Changing an antibody Fv against a bacterial PRC-barrel protein

The site posed a problem of mixed chemistry. Its strands offered glycines and other small residues, which leave backbone exposed and provide little side-chain surface to grip, while acidic and basic groups lay around them. A binder had to fit this surface and also find partners for the polar groups it covered. The target was a PRC-barrel domain containing protein from Bradyrhizobium erythrophlei, and the binder was an antibody Fv with heavy and light variable domains.

Target sequence: MSASSNGDKRGMNILRELHAAEQDLVGRTVVLTDGTAGTIDDVFLDDEHGLRISIRGHEGRWPISTVKHIES

Starting design: VH: QVQLQESGPGLVKPSETLSLTCTVSGGSISGYNWSWIRQPPGKGLEWIGYIYYKGGANYNPSLKSRVTISVDTAKNQFSLNLNSVTAADTAVYYCAREEVLDRPSEGYAIVLDVWGQGTPVTVSS VL: DIVMTQSPLSLPVTPGEPASMSCRSSQSLSNEYVNSALDWYLQKPGQSPQLLIYLASNRASGVSDRFSGSGSGTNFTLKISRVEAEDVGVYYCMQFLERPLTFGPGTKVDIK

Folding the sequences together gives this model.
């Protein structure tokens, strides 16, 4: 009797979706609500705010909610 | 002083894959977007795509089905693969560093501030 | 894709005279986050392109004050106040409002 493959599939799907979000966002130019502009360097998961980002050359991790604009 | 140098074969047969490498010297590949641009003979410039040093890539939709850009941070290099080439892919190929310039009253700029010397590629039987 | 056009495509000049060229975009290069998403590059004969002007009007480091950029929306102008022999080459505008980055066809500046 194998371990539940549905739980394993769900876990792998979530990880795949997080990886896809990271790949889509890193390298894009972002403008924050405080006017800061720069290149998205990394993406993090935070249970309080959901996704957070870091910006090259700036200290800190900003919640997606503080993002004003991301270049298309 | 950051310098970029393209390398790879100058002649590629139709239907094969064009493979080029850009070597970054005088600085680190980390922290930047790295772009490929091409220029057919006697014509203008076409942006192919970029890769961020940590992975994420963005491609010109006109080439997306045939192009892959990759990075090797340990070698301080990034590369271009263009599949199924035809004579229309004959061009000088440039690598370039992409930078974001922050200008508080004007917004931001995306610039290609450092370019390689370019490498000619001919697609011919 | 944002289509960029330039005029004239060929611009013969006499050293010492002013020169002017234009760039047009198929849609506004302005939004609430960036005033003018347009850069200018110069490709001298036998060389790779080099950044000349960014954000329509800002000279890149080391660029002579003989060069000035202006314009907004869909219409942009690059001026050379007094042409020198070293200014020969092809001038490209490039938009960065959205990907793919797109270049104009270039204005070739050449000595009469």
């Amino acid at each position: 009797m194998s371990a539940s493959s549905n739980g394993d599939k769900r876990g792998m799907n979530i990880l795949r979706e997080l990886h896809a979000a990271e790949q889509d966002l890193v390298g894009r130019t972002v403008v924050l609500t405080d006017g800061t502009a720069g290149t998205i360097d990394d993406v993090f998961l935070d249970d309080e705010h959901g996704l957070r980002i870091s910006i090259r050359g700036h200290e800190g991790r900003w919640p997606i909610s503080t993002v004003k604009h991301i270049e298309s | 002083q950051v310098q970029l140098q393209e390398s790879g074969p100058g002649l590629v047969k139709p239907s094969e894959t064009l493979s080029l490498t850009c070597t970054v010297s005088g600085g680190s590949i980390s922290g930047y977007n790295w772009s490929w641009i091409r220029q057919p003979p006697g014509k203008g410039l076409e942006w192919i795509g970029y890769i961020y040093y940590k992975g994420g890539a963005n491609y010109n939709p006109s080439l997306k089905s045939r192009v892959t850009i990759s990075v090797d941070t340990a070698k301080n290099q990034f590369s271009l693969n263009l599949n199924s080439v035809t004579a229309a892919d004959t061009a000088v190929y440039y690598c370039a560093r992409e930078e974001v310039l922050d200008r508080p009253s004007e917004g931001y700029a995306i610039v290609l501030d450092v370019w390689g010397q370019g490498t000619p590629v001919t697609v011919s039987s | 894709d944002i289509v960029m056009t330039q005029s004239p495509l060929s611009l013969p000049v006499t050293p010492g005279e002013p020169a002017s060229m234009s760039c047009r975009s198929s849609q506004s290069l302005s939004n609430e986050y960036v005033n003018s998403a347009l850069d200018w590059y110069l490709q001298k004969p036998g060389q790779s392109p080099q950044l000349l002007i960014y954000l329509a009007s800002n000279r890149a480091s080391g660029v002579s004050d003989r060069f000035s950029g202006s314009g907004s929306g869909t219409n942009f102008t690059l001026k050379i106040s007094r042409v020198e022999a070293e200014d020969v080459g092809v001038y490209y505008c490039m938009q960065f409002l959205e990907r793919p980055l797109t270049f104009g066809p270039g204005t070739k500046v050449d000595i009469k």

Nothing was tested at the bench, and all structures and effects on binding were computed. Residues are numbered sequentially along each chain, without an antibody numbering scheme. Binder residues are labelled heavy or light, and all others belong to the target. In each round, a script made one change to the incumbent, the best design up to that point.

Round 1. The predicted effect of heavy N33Y, in CDR-H1, was a large reduction in target engagement. Heavy Asn33 had rested against Gly27 and formed a hydrogen bond to its backbone. With tyrosine, no reliable binding pose emerged, so no new contacts could be assigned. A side chain lying this close to the target's main chain probably had no room to grow into an aromatic ring. The starting design remained the incumbent.

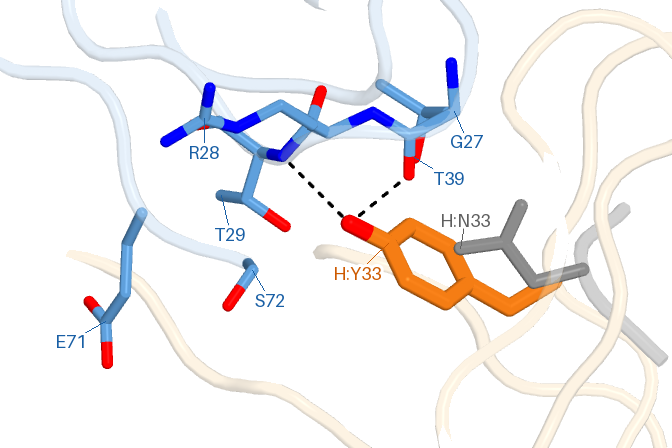
Heavy N33Y is shown with target Gly27, Thr29 and Thr39, with the old side chain in gray, the new one in orange and target residues in blue. Throughout, dashed lines are the polar contacts of just the one model drawn; some don't hold up in repeat predictions, and the text doesn't count them.

Round 2. With heavy N33P, predicted affinity was neither raised nor lowered appreciably. Proline gave up the asparagine's contacts with Gly27 and lay against Thr39 instead. Heavy Lys54 gained contact with Asp42, and heavy Val100 with Ala37, but Asp41 lost its hydrogen bond to heavy Tyr53 and its salt bridge to heavy Lys54. The compact ring evidently fitted, with new packing perhaps offsetting the lost polar bonds. The change was not kept.

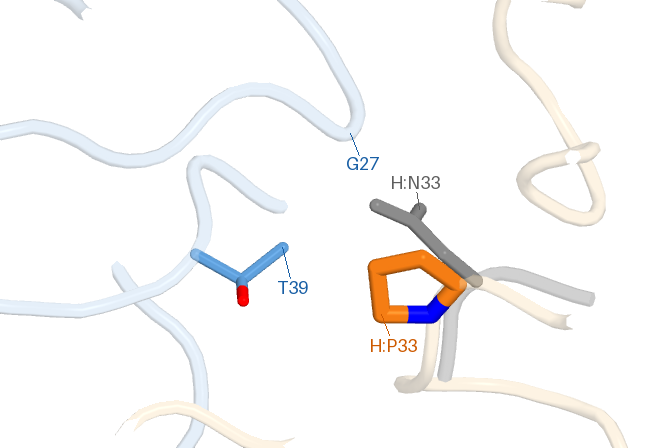
Heavy N33P is shown beside target Gly27 and Thr39.

Round 3. According to the model, heavy D102N in CDR-H3 probably boosted affinity. The aspartate had only packed against Ala37, whereas the asparagine touched both Thr36 and Ala37 and formed a hydrogen bond to the Ala37 backbone. Light Tyr33 also gained contact with Val31. The two side chains are nearly the same size, but an amide is cheaper to remove from water than a carboxylate and can donate a hydrogen bond. Either property could have suited this uncharged stretch of strand. The variant became the incumbent.

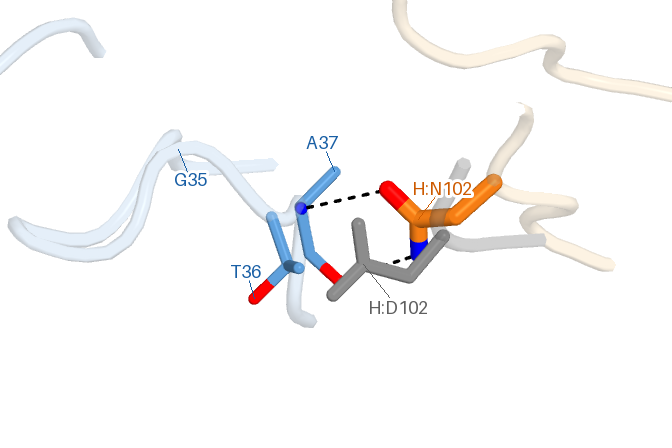
Heavy D102N is shown beside target Gly35, Thr36 and Ala37.

Round 4. Applied to this binder, heavy K54R in CDR-H2 was predicted to be roughly neutral for binding. The lysine had lain against Asp41 and formed a salt bridge with it. The arginine touched both Asp41 and Asp42, made its salt bridge with Asp42 and formed a hydrogen bond to the Asp41 backbone. Either long, positively charged side chain seemed able to serve this acidic patch. The incumbent kept its lysine.

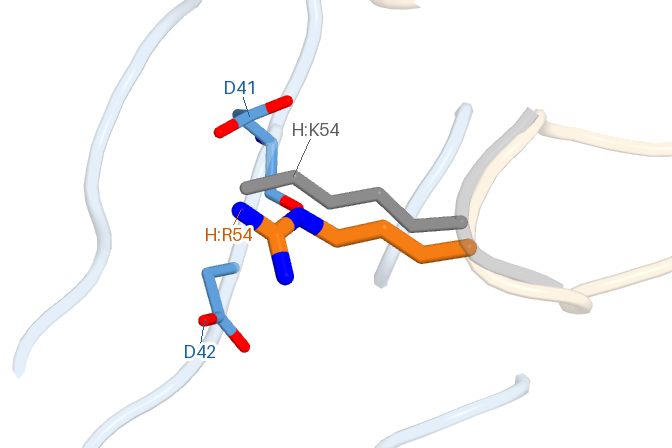
Heavy K54R is shown beside target Asp41 and Asp42.

Round 5. The computed effect of heavy Y52S, also in CDR-H2, was improved engagement relative to the incumbent. The tyrosine had covered Val26, Gly27, Thr39 and Asp41, with a hydrogen bond to Asp41, while the serine touched only Val26. Neighboring contacts shifted as well. Heavy Tyr53 gained packing against Val26 and a hydrogen bond to the Asp41 backbone, and heavy Tyr32 gained contact with Arg56. Heavy Lys54 lost its hold on Asp41, and heavy Val100 left Thr29. One reading was that the large ring, despite its contacts, had kept the surrounding loops from settling well. The serine was carried forward.

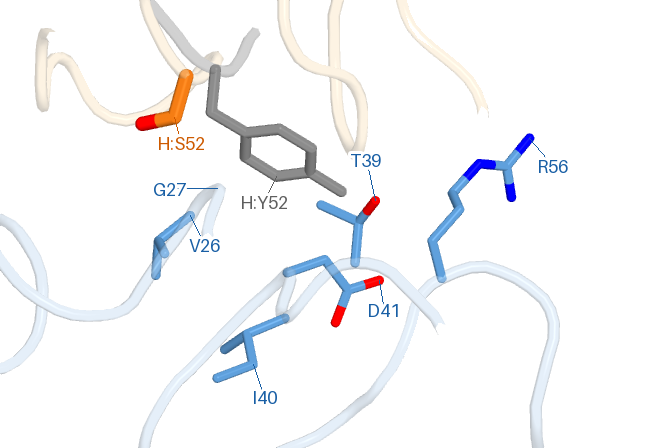
Heavy Y52S is shown with target Val26, Gly27, Thr39 and Asp41.

Round 6. Heavy V100T, in CDR-H3, lowered the predicted affinity. The valine had packed against Ala37 and Gly38. Threonine, similar in shape but bearing a hydroxyl, stayed against Gly38 and formed hydrogen bonds to Thr29 and Thr39. However, it lost contact with Ala37, and heavy Asn102 lost its bond to that residue's backbone. The new hydrogen bonds may have done little more than replace bonds to water, while useful packing was sacrificed. The valine was retained.

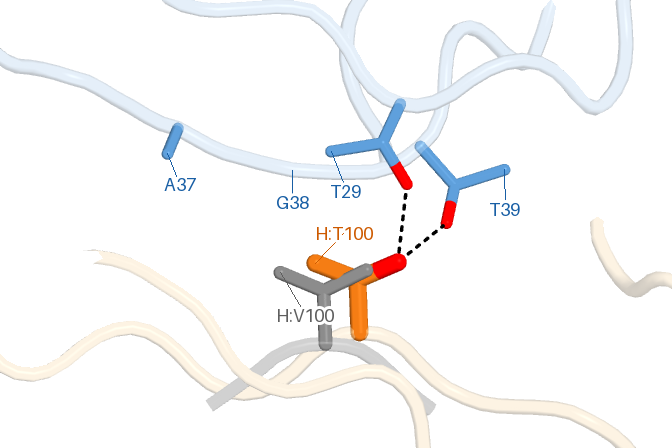
Heavy V100T is shown with target Thr29, Ala37, Gly38 and Thr39.

Round 7. Heavy N33P was tried again, now alongside heavy Ser52 and Asn102, and in the model it probably strengthened binding. The asparagine's hydrogen bond to Gly27 was again given up, but this time proline packed against both Gly27 and Thr39. Heavy Val100 also regained contact with Thr29. Removal of heavy Tyr52, which had covered Gly27 and Thr39, may have let the proline seat better, although the two earlier changes were not tested separately with it. A change that had been neutral in one setting thus proved useful in another, and the variant became the incumbent.

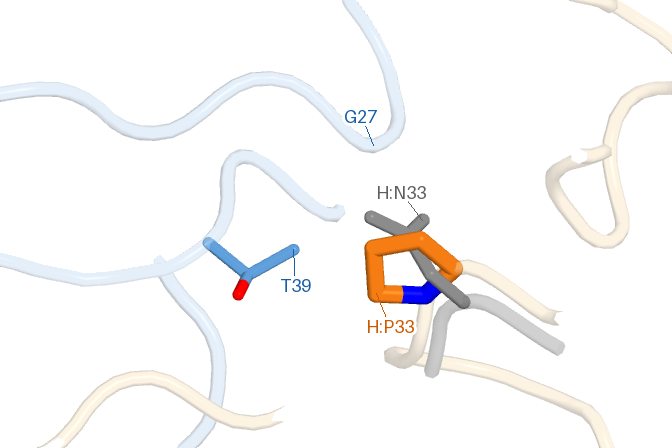
Heavy N33P is shown with target Gly27 and Thr39.

Round 8. Heavy K54I was predicted to be strongly detrimental to binding. By this stage the lysine formed salt bridges with Glu22 and Asp42, packed against Glu22 and Val26, and made a backbone hydrogen bond to Gln23. Isoleucine preserved the packing and the backbone bond but could form neither salt bridge. Heavy Gly31 also lost its backbone hydrogen bond to Arg56. Together with the earlier tolerance of arginine, this suggested that positive charge was what the position chiefly supplied. The change was discarded.

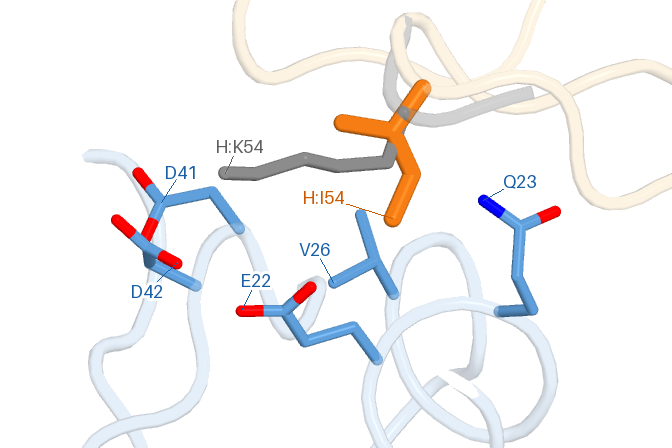
Heavy K54I is shown with target Glu22, Gln23, Val26 and Asp42.

Round 9. For heavy G55L, in CDR-H2, modelled engagement fell far below that of the incumbent. The glycine had only grazed Gln23, and the leucine variant could not be placed on the target with confidence. So faint a contact did not explain the loss. Leucine may have crowded the target, or the loop may have needed a backbone conformation that glycine adopts more easily than other residues. The glycine stayed.

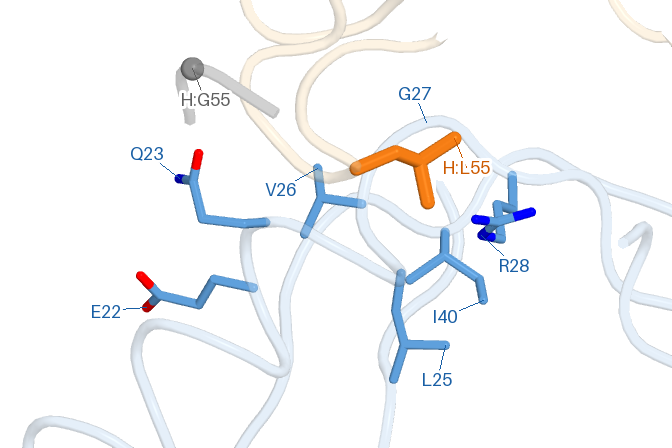
Heavy G55L, laid onto the earlier design's pose, is shown with target Glu22, Gln23 and Val26.

Round 10. With light R99H, in CDR-L3, the expected affinity was lowered. The arginine had formed a salt bridge with Glu71. Histidine made a hydrogen bond there instead, and its backbone bonded to that of Ser72. Heavy Ile110 gained contact with Glu71 and light Tyr33 formed a hydrogen bond to the Lys68 backbone, while heavy Tyr50 left Gly27. Histidine is shorter and mostly uncharged at neutral pH, and the added contacts apparently did not make up for the lost charge pair. The incumbent stood.

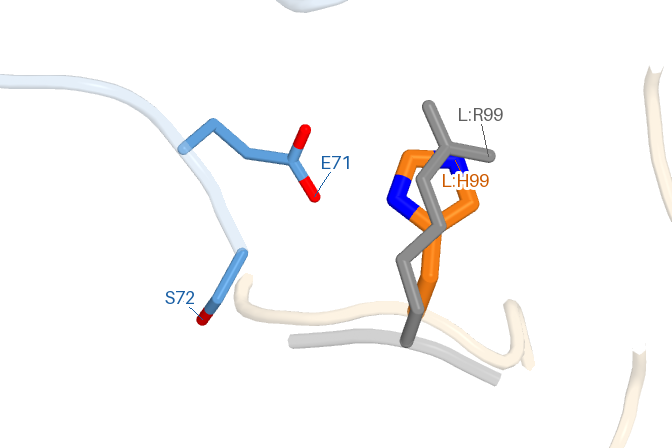
Light R99H is shown beside target Glu71 and Ser72.

Round 11. By the model's estimate, heavy N102W probably weakened binding. Tryptophan kept the asparagine's packing against Thr36 and Ala37 and extended it to Gly35, but its hydrogen bond went to the backbone of Gly35 instead of Ala37. The extra coverage brought no benefit, which suggested that a small amide well placed at Ala37 suited this strand better than a broad ring. The asparagine was kept.

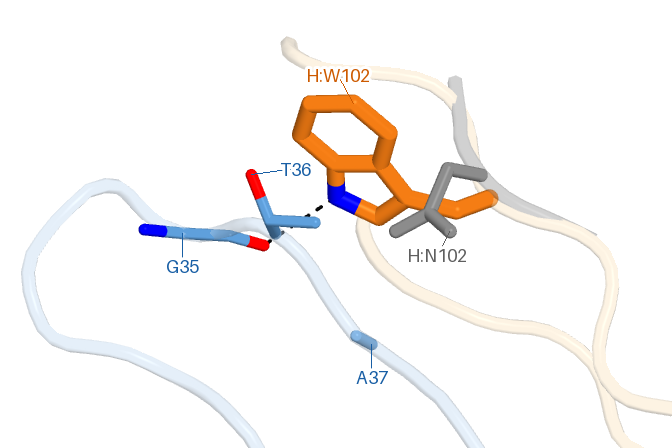
Heavy N102W is shown with target Gly35, Thr36 and Ala37.

Round 12. Heavy Y32T, in CDR-H1, was predicted to be about neutral for binding. The tyrosine had both packed against Arg56 and formed a hydrogen bond with it, whereas threonine kept only the packing. Heavy Ser52 gained a hydrogen bond to the Val26 backbone and heavy Glu99 gained packing against Arg56, although the like charge of heavy Arg97 now lay near Arg56. Backbone hydrogen bonds from heavy Gly31 to Arg56 and from heavy Gly56 to Gln23 were lost, as was the contact of heavy Tyr50 with Gly27. The ring appeared dispensable, but the incumbent was not displaced.

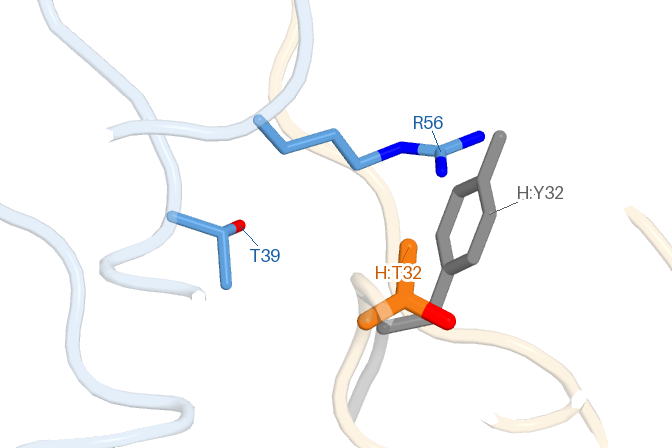
Heavy Y32T is shown with target Thr39 and Arg56.

Round 13. The modelled effect of heavy V100G was a steep drop in engagement. The valine had fitted against Thr29, Ala37 and Gly38, while glycine made only glancing contact with Thr39 and Arg56. As with threonine at this position, heavy Asn102 lost its hydrogen bond to the Ala37 backbone. The valine therefore probably both filled a space and helped position the rest of CDR-H3. The change was rejected.

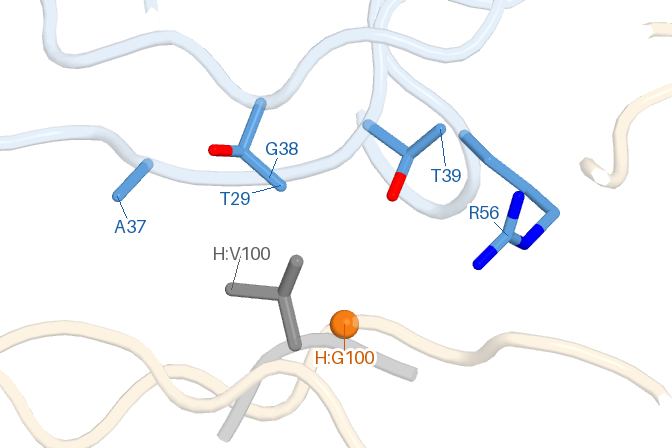
Heavy V100G is shown with target Thr29, Ala37, Gly38, Thr39 and Arg56.

Round 14. Heavy P33H sharply lowered the predicted affinity. Proline had nestled against Gly27 and Thr39, and with histidine the model found no dependable pose. Both aromatic residues tried here had now failed in the same way, whereas asparagine and proline had been accommodated, which pointed to a limit on size. The proline remained.

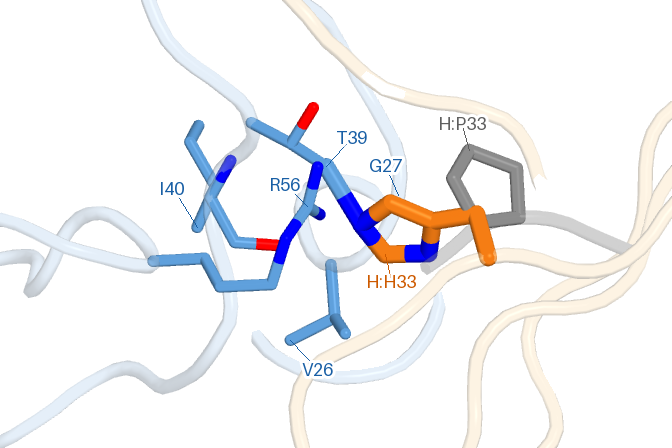
Heavy P33H is shown with target Val26, Gly27 and Thr39.

Round 15. Heavy N102D, which restored the starting residue, was computed to weaken binding severely. The asparagine had packed against Thr36 and Ala37 and bonded to the Ala37 backbone, but the aspartate variant yielded no trustworthy pose. The direction agreed with round 3 and again suggested that a carboxylate was poorly suited to this strand. The known contacts did not explain why the difference was larger in this setting. The incumbent was unchanged.

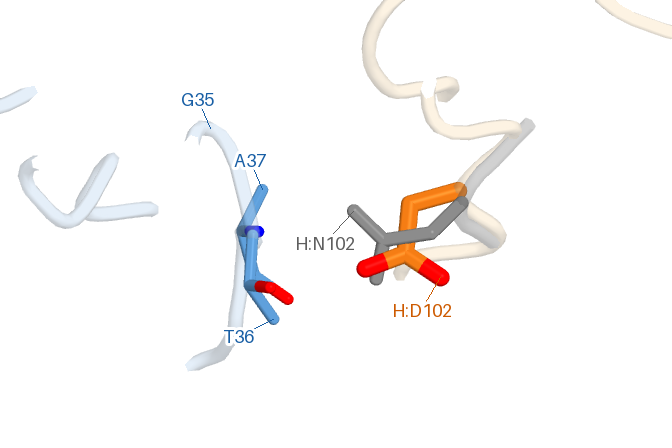
Heavy N102D, laid onto the earlier design's pose, is shown with target Gly35, Thr36 and Ala37.

The best design overall was the one from round 7, carrying heavy N33P, Y52S and D102N. It was predicted to bind far better than the starting design, although confidence in its modelled interface was only moderate.

Final design: VH: QVQLQESGPGLVKPSETLSLTCTVSGGSISGYPWSWIRQPPGKGLEWIGYISYKGGANYNPSLKSRVTISVDTAKNQFSLNLNSVTAADTAVYYCAREEVLNRPSEGYAIVLDVWGQGTPVTVSS VL: DIVMTQSPLSLPVTPGEPASMSCRSSQSLSNEYVNSALDWYLQKPGQSPQLLIYLASNRASGVSDRFSGSGSGTNFTLKISRVEAEDVGVYYCMQFLERPLTFGPGTKVDIK

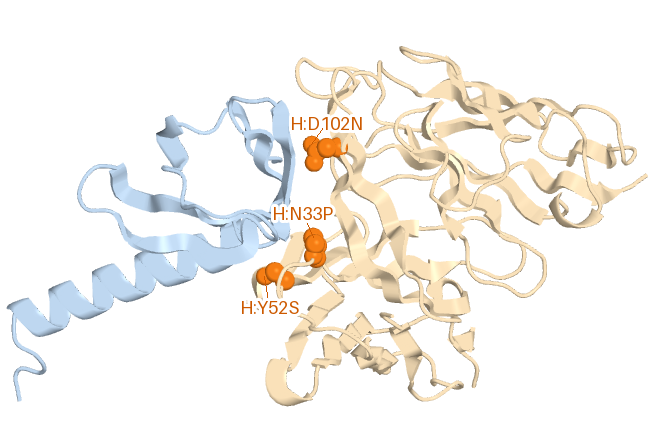
The whole final complex is shown with the target in pale blue, the binder in pale orange and the side chains that differ from the start as orange spheres.

Against this target, the predictions favored compact side chains over the exposed strands. These were proline at heavy 33 against Gly27 and Thr39, serine at heavy 52 beside Val26, nonpolar valine at heavy 100 against Thr29, Ala37 and Gly38, and a neutral amide at heavy 102 bonded to the Ala37 backbone. They also favored positive charges facing the acidic groups, with heavy Lys54 at Glu22 and Asp42 and light Arg99 at Glu71. Heavy Glu99 paired with Arg56, and heavy Tyr50, Tyr53 and Tyr108 and light Tyr33 supplied further packing, but none of these was varied. Heavy 32 tolerated a smaller residue.

The predictions argued against aromatic rings at heavy 33, 52 and 102, leucine in place of heavy Gly55, a polar or absent side chain at heavy 100, a negative charge at heavy 102, and loss of the positive charge at heavy 54 or light 99. Close fit and matched charge appeared to matter more than added contacts.